Substitutions in a minibinder against Mycoplasma putrefaciens NusB

The binder covered a largely helical surface of the transcription termination factor NusB from Mycoplasma putrefaciens, where exposed leucines and aromatic rings lay among polar and charged side chains and adjoining loops. All structures and binding effects described here were predicted by computation, and none was measured.

Target sequence: MKISPWTKRKLLIQAFYKYQLLNANFNYIKQDVLDDVQQFKNQDVIDEIETIANLSEQIIQTIKPLLSSKWRWERIPSVIRAVLIVGIYEIEYTETPKAVVINEMVEYTKNYIPDFDFKFVNAILDKVDKK

Starting binder, 68 residues: MKTKEEREKEFAEKLARLWAKYEKKVDKLEKKQSQKFYRLLYLLEEAGGEDEPIMREFEEFLKENGLL

Folding the sequences together gives this model.
Amino acid sequence: MKISPWTKRKLLIQAFYKYQLLNANFNYIKQDVLDDVQQFKNQDVIDEIETIANLSEQIIQTIKPLLSSKWRWERIPSVIRAVLIVGIYEIEYTETPKAVVINEMVEYTKNYIPDFDFKFVNAILDKVDKK
Amino acid sequence: MKTKEEREKEFAEKLARLWAKYEKKVDKLEKKQSQKFYRLLYLLEEAGGEDEPIMREFEEFLKENGLL
Repeated sequence: MKISPWTKRKLLIQAFYKYQLLNANFNYIKQDVLDDVQQFKNQDVIDEIETIANLSEQIIQTIKPLLSSKWRWERIPSVIRAVLIVGIYEIEYTETPKAVVINEMVEYTKNYIPDFDFKFVNAILDKVDKK
Repeated sequence: MKTKEEREKEFAEKLARLWAKYEKKVDKLEKKQSQKFYRLLYLLEEAGGEDEPIMREFEEFLKENGLL
């Protein structure tokens, strides 16, 4: 069964949110995430989680120089770190248009984390170009 | 003696376990209630367990939705 792009994006964000909370390393994230998504039995989601996990350190290194001097990666809320990781993955490593990714990540932030300034998410993702 | 950052990290780990406990039930709630759960997770993490009103609001949310 195919899932909508919004549903898939939400699952990806929530998977990486959990592992940002746990401050888990790459191998830990990969194993636990695979165990959790088995209930959906959607191989495309599982494959993307594995792909993002394999890229996560590179993606984080892409984000760090984009932060203003007021921010350090470790001080960014766990859910926002997940939004940025998945967002940059989509911009740099998928065919989804950058404007669509930014709009969808801003919408996620407004819906799930209304207390956080979504303009921060917009500003970071806007600095990333498609590869 | 633990630093503030160490206490916040330990609370975040407890929060992740709490999320895992309720995750499946929360995802079956109405959209607005599910979103409120995730909003409360964010607020709890930012407070590091040091905001009694947010802790109470989270407990009340769980009770109101039959999760506690």

The binder's first helix lay over target Gln14, Tyr17, Lys18, Leu21 and Leu22. Its second reached target Pro77, Ser78 and the stretch from Asn111 to Phe116. Each trial altered the best design so far, called the reference, and was judged against it.

Trial 1. Changing binder Tyr38 to Trp was predicted to be strongly deleterious. The indole met the same target residues as the phenol, Gln14 and Tyr112, and binder Leu15 and Glu45 even gained contacts. The contacts did not explain the loss, and Tyr38 stayed.

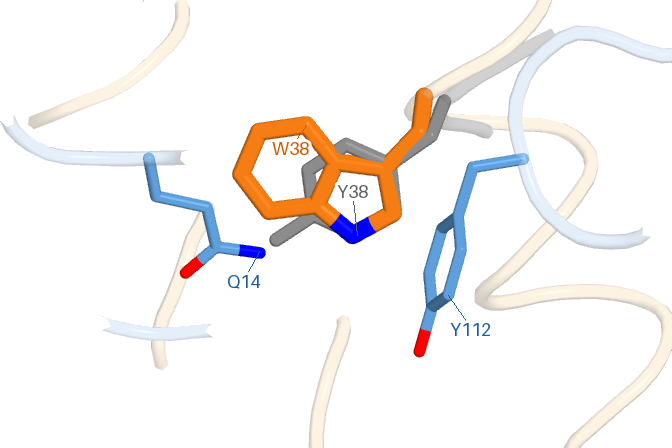
Tyr38 to Trp beside target Gln14 and Tyr112, with the old side chain gray, the new one orange and target residues blue. Only one of the repeated predictions is pictured each time, with dashes for its possible hydrogen bonds; some don't hold up in repeat predictions, and the text doesn't count them.

Trial 2. With binder Ala16 to Trp and Gln35 to Thr, predicted binding was greatly reduced. Alanine had fitted against target Leu21 and Leu22, whereas tryptophan met only Leu22. Threonine kept target Tyr112 but lost Asn111, and binder Trp19 left target Gln14. Too much bulk at one site or too little reach at the other could have been responsible.

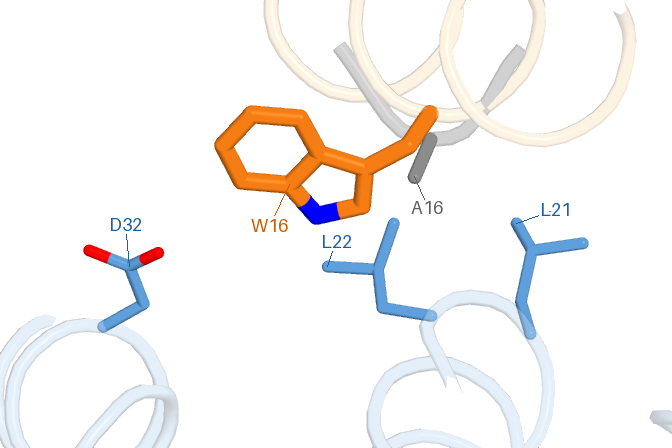
Ala16 to Trp with target Leu21, Leu22 and Asp32.

Trial 3. Binder Ser34 to Gln was predicted to be beneficial and became the reference. Serine had made no lasting contact, while the longer amide just reached target Lys10. Binder Tyr42 added target Asp115 and Glu45 bonded to the backbone of target Ser78, perhaps outweighing the lost salt bridge between binder Glu23 and target Lys18.

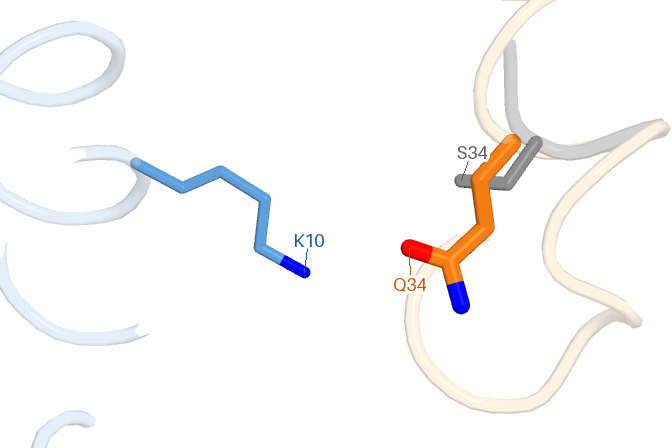
Ser34 to Gln near target Lys10.

Trial 4. Binder Lys31 to Glu with Tyr42 to Phe was expected to give a stronger binder, and both were kept. Lysine had only grazed target Trp6, but glutamate accepted hydrogen bonds from Trp6 and Tyr112. Phenylalanine preserved the packing against target Pro77, Ile113, Asp115 and Phe116. The new bonds offered a plausible explanation, though neither substitution was tested alone.

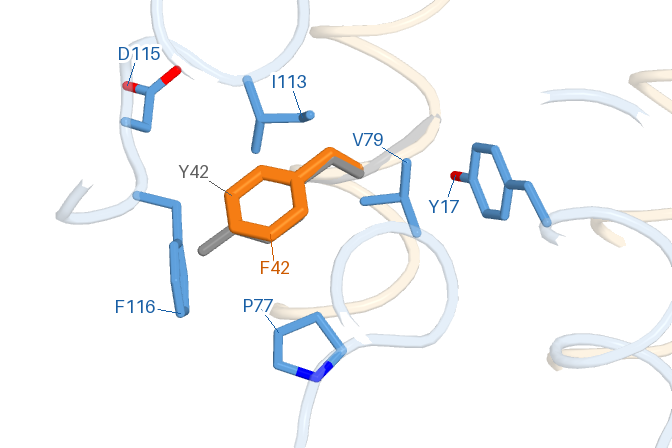
Tyr42 to Phe among target Tyr17, Pro77, Val79, Ile113, Asp115 and Phe116.

Trial 5. Binder Phe42 to Asn and Glu46 to Asp were together predicted to be strongly deleterious, and the complex could not be modelled reliably. Both original residues had rested on target Pro77. A small amide probably could not replace a ring in the mostly hydrophobic patch around it, though the shortened acid may also have mattered.

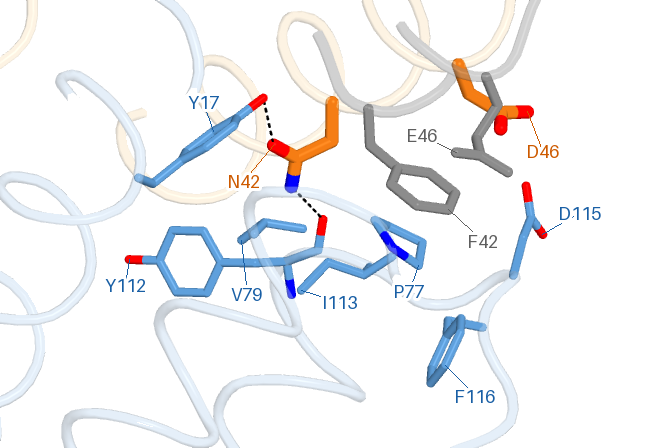
Phe42 to Asn and Glu46 to Asp near target Pro77, Ile113, Asp115 and Phe116.

Trial 6. After binder Lys4 to Asp and Glu45 to Ile, predicted binding fell sharply, and the binder's placement became uncertain. Lys4 had been near the like charge of target Arg75, so an acid there seemed reasonable. Glu45, however, had touched target Leu21 and hydrogen-bonded to Ser78, a bond the isoleucine side chain could not make.

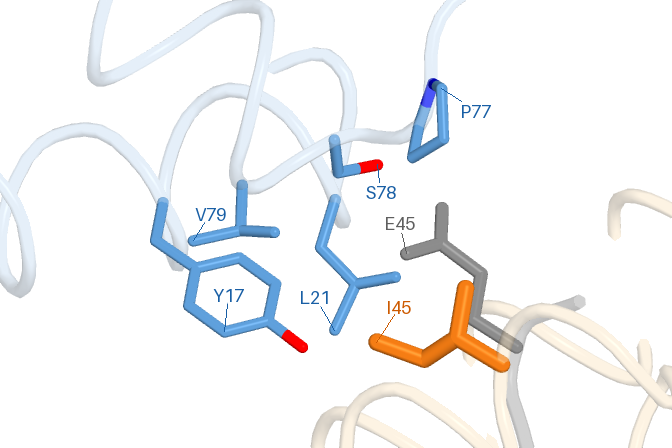
Glu45 to Ile, overlaid on the reference pose, with target Tyr17, Leu21, Pro77, Ser78 and Val79.

Trial 7. Binder Leu15 to Met plus Leu41 to Arg was expected to make a much weaker binder, and no dependable pose emerged. Leu15 had lain against target Leu21, and Leu41 had brushed target Tyr17. Methionine was the conservative change, so the charge introduced beside nonpolar surface was the likelier cause.

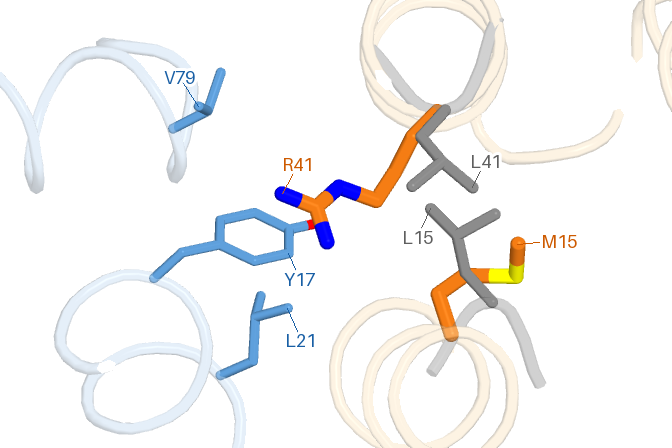
Leu41 to Arg and Leu15 to Met with target Tyr17, Leu21 and Val79.

Trial 8. On its own, binder Gln35 to His was predicted to be strongly deleterious. Histidine still lay against target Asn111 and Tyr112, so no lost partner accounted for this. A rigid ring may have fitted less well than a long, flexible side chain.

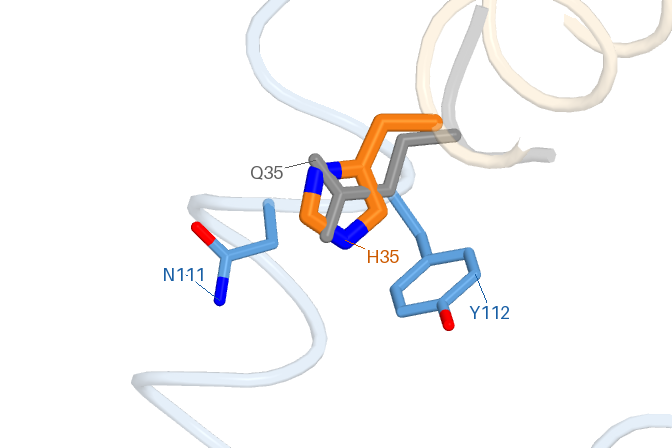
Gln35 to His against target Asn111 and Tyr112.

Trial 9. Pairing binder Glu5 to Asp with Glu45 to Ile greatly reduced predicted binding and left the pose unresolved. Glu5 had no regular partner on the target. With isoleucine common to this trial and trial 6, suspicion fell on the loss of the glutamate's hydrogen bonding to target Ser78.

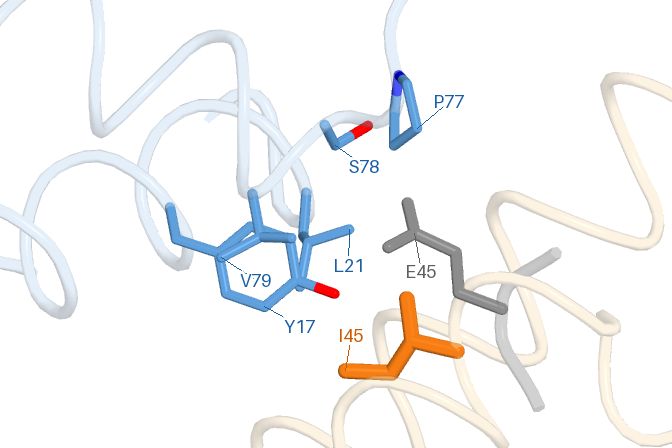
Glu45 to Ile near target Tyr17, Leu21, Pro77, Ser78 and Val79.

Trial 10. Binder Trp19 to Ile with Tyr38 to Trp improved predicted binding, and both entered the reference. Isoleucine held target Tyr17 and Lys18 but released Leu21, while Trp38 added Tyr17 to Gln14 and Tyr112. Binder Glu13 and Ala16 gained target Leu22 and Leu21 respectively, and the Leu41 backbone bonded to target Tyr17, although Glu46 left target Pro77. Shrinking residue 19 may have made room for the indole disfavored in trial 1, but other positions had also changed since then.

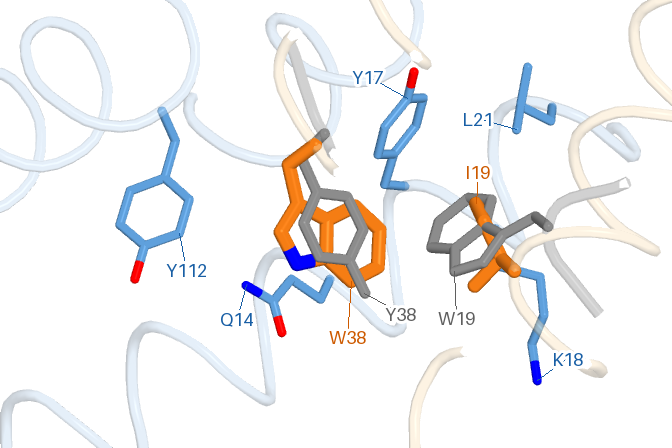
Trp19 to Ile and Tyr38 to Trp with target Gln14, Tyr17, Lys18, Leu21 and Tyr112.

Trial 11. Binder Glu13 to Gln and Leu41 to Lys were predicted to be strongly deleterious as a pair, with no trustworthy model of the complex. Glu13 had rested on target Leu22, and Leu41 on target Tyr17. As in trial 7, a positive charge at 41 was the likelier problem, though again it was not isolated.

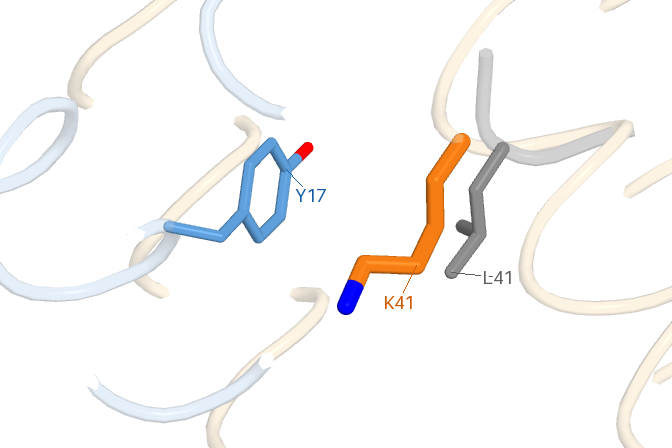
Leu41 to Lys beside target Tyr17.

Trial 12. Binder Glu23 to Gln with Trp38 to Tyr was predicted to be neutral, so the reference stood. Tyrosine kept all three of the indole's partners and hydrogen-bonded to target Gln14. Residue 23, previously just grazing target Lys18 and Lys41, bonded to target Gln39 as binder Lys24 let go of it. The backbone bonds from binder residues 41 and 42 to target Tyr17 disappeared, so gains and losses may have cancelled.

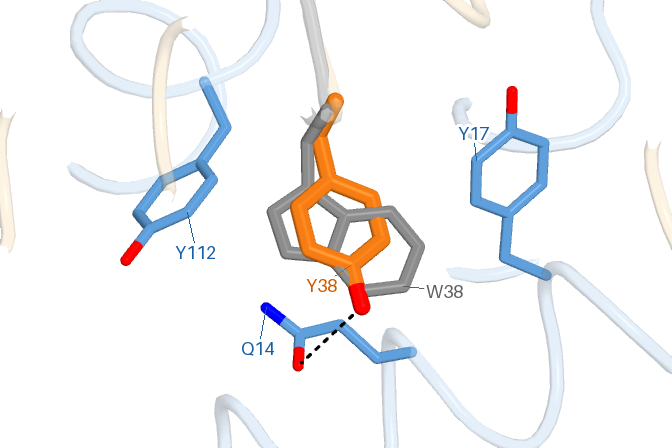
Trp38 to Tyr with target Gln14, Tyr17 and Tyr112.

Trial 13. Binder Lys25 to Arg left predicted binding essentially unchanged and was not kept. Neither side chain engaged the target steadily, and the charge was conserved.

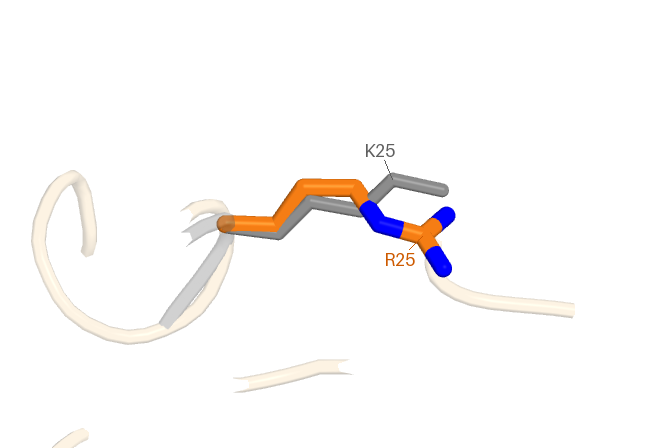
Lys25 to Arg, with no target residue near enough to be drawn.

Trial 14. The variant with binder Gln35 to Val and Glu45 to Leu was expected to be a far weaker binder, and its position on the target was uncertain. Valine lacked the length of the glutamine that had spanned target Asn111 and Tyr112. Leucine could not reproduce the glutamate's hydrogen bonds to target Ser78 and its backbone. Either loss might have sufficed.

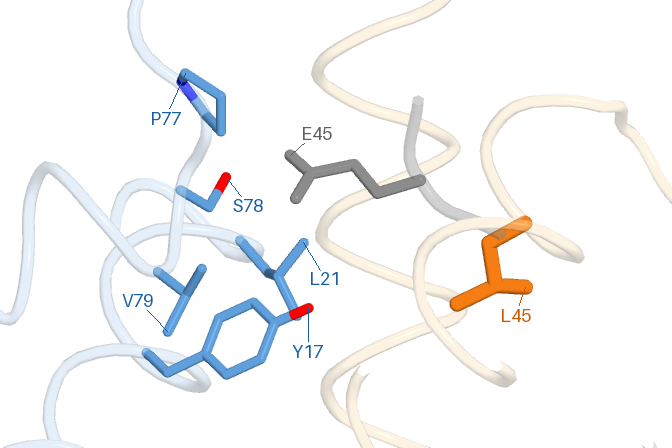
Glu45 to Leu, overlaid on the reference pose, with target Tyr17, Leu21, Pro77, Ser78 and Val79.

Trial 15. Binder Ala16 to Ser with Gln35 to Asn greatly reduced predicted binding. Serine lost target Leu21, and asparagine lost target Asn111 while bonding to Lys10 and Tyr112. The binder shifted, bringing its Arg39 and Phe42 onto target Tyr112 but breaking contacts made by its Glu13, Ile19 and Glu31. The new bonds apparently did not make up for the altered fit.

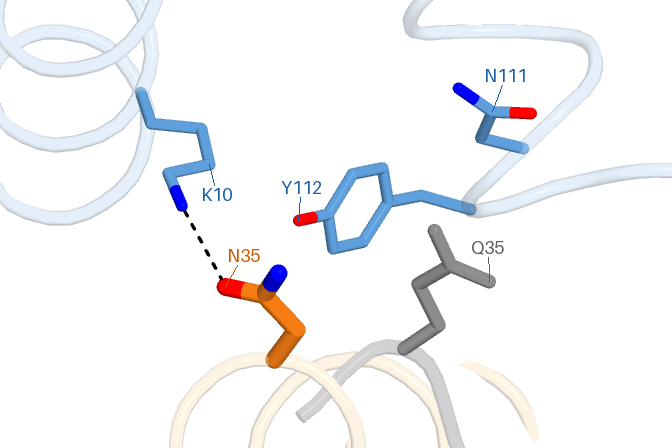
Gln35 to Asn with target Lys10, Asn111 and Tyr112.

Trial 16. Binder Glu13 to Ile was predicted to be neutral and was not adopted. Glutamate had packed against target Leu22, whereas isoleucine scarcely reached it, suggesting that this contact contributed little.

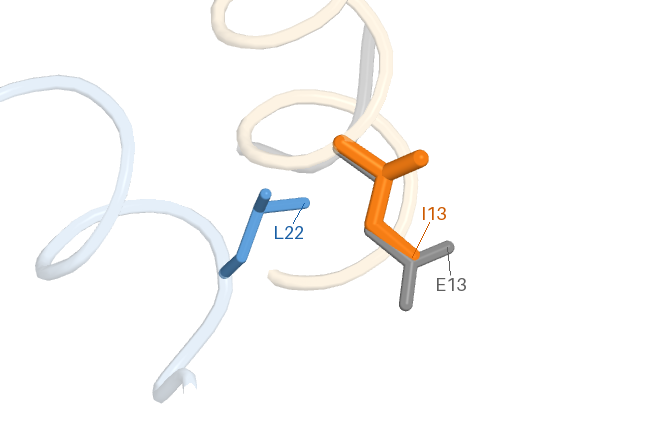
Glu13 to Ile near target Leu22.

Trial 17. With binder Ala12 to Lys and Met55 to Asn, predicted binding improved, and the pair became the reference. Lysine kept the contact with target Leu21 but brought its charge near target Arg81. Residue 55, in the third helix, had no steady target contact in either form. The contacts left the gain unexplained.

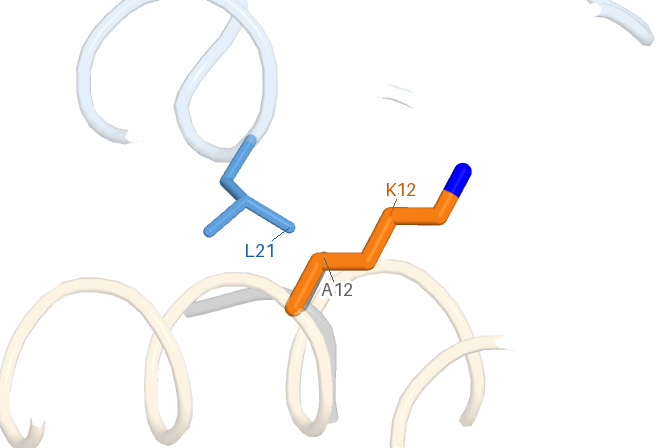
Ala12 to Lys against target Leu21.

Trial 18. Binder Glu31 to Lys with Leu43 to Ala was predicted to be strongly deleterious. The charge reversal removed a salt bridge to target Lys10 and a hydrogen bond to Tyr112, while alanine no longer reached target Asp115. The binder moved, and its Phe42 gained neighbors as Glu13, Lys24 and Gln34 lost theirs. This agreed with trial 4 in suggesting an acid at 31, without separating the two substitutions.

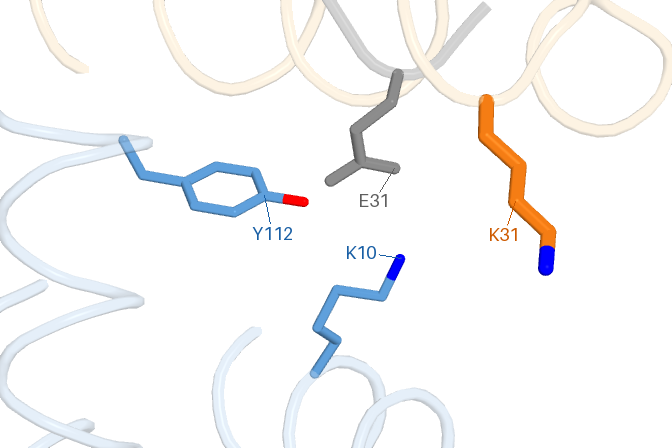
Glu31 to Lys with target Lys10 and Tyr112.

Trial 19. Binder Gln35 to Arg with Phe42 to Tyr left predicted binding about the same, and neither was kept. Arginine still spanned target Asn111 and Tyr112, consistent with a need for length and flexibility. Tyrosine reproduced the phenylalanine's packing and its backbone bond to target Tyr17.

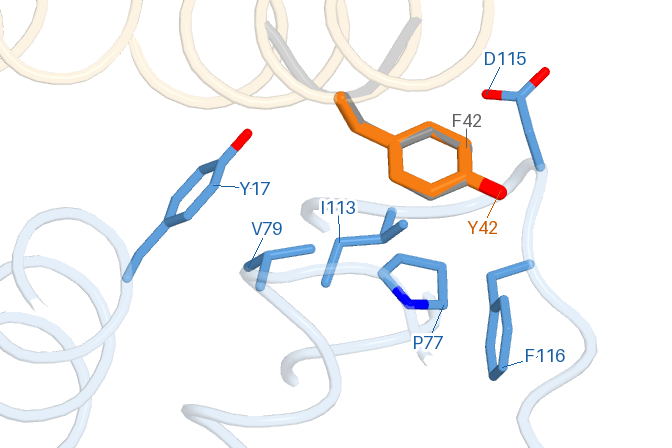
Phe42 to Tyr among target Tyr17, Pro77, Val79, Ile113, Asp115 and Phe116.

The best design was the reference from trial 17, carrying Ala12 to Lys, Trp19 to Ile, Lys31 to Glu, Ser34 to Gln, Tyr38 to Trp, Tyr42 to Phe and Met55 to Asn. Its interface was confidently modelled, and it was expected to be a much stronger binder than the start.

Final binder: MKTKEEREKEFKEKLARLIAKYEKKVDKLEEKQQQKFWRLLFLLEEAGGEDEPINREFEEFLKENGLL

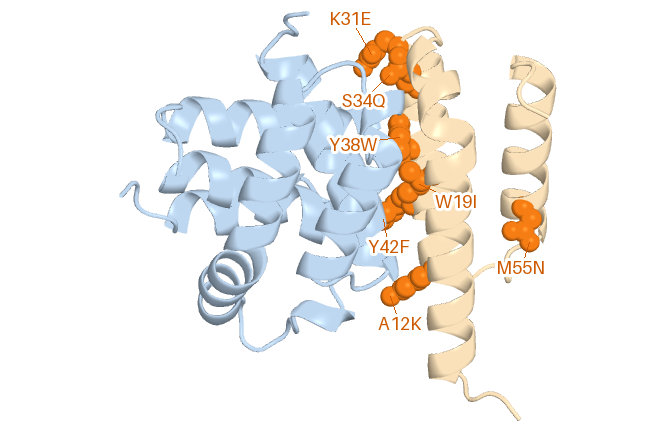
The whole final complex, with the target pale blue, the binder pale orange and side chains that differ from the start as orange spheres.

The predictions favored an aromatic center on the binder's second helix: Phe or Tyr at 42 against target Pro77, Ile113 and Phe116, and Trp or Tyr at 38 against target Gln14, Tyr17 and Tyr112, with Trp favored only alongside the smaller Ile19. Nonpolar Ala16 and Leu41 suited target Leu21, Leu22 and Tyr17. Around this center they favored binder Glu45 bonding to target Ser78, Glu31 and Gln34 facing target Lys10, and a long, flexible Gln or Arg at 35 across target Asn111 and Tyr112.

They disfavored shorter or ring-bearing side chains at binder position 35, aliphatic ones at 45, positive charge at 31 or 41, a small polar residue at 42, and Trp or Ser at 16. Most of these preferences rested on paired substitutions, so they were less certain for any single position.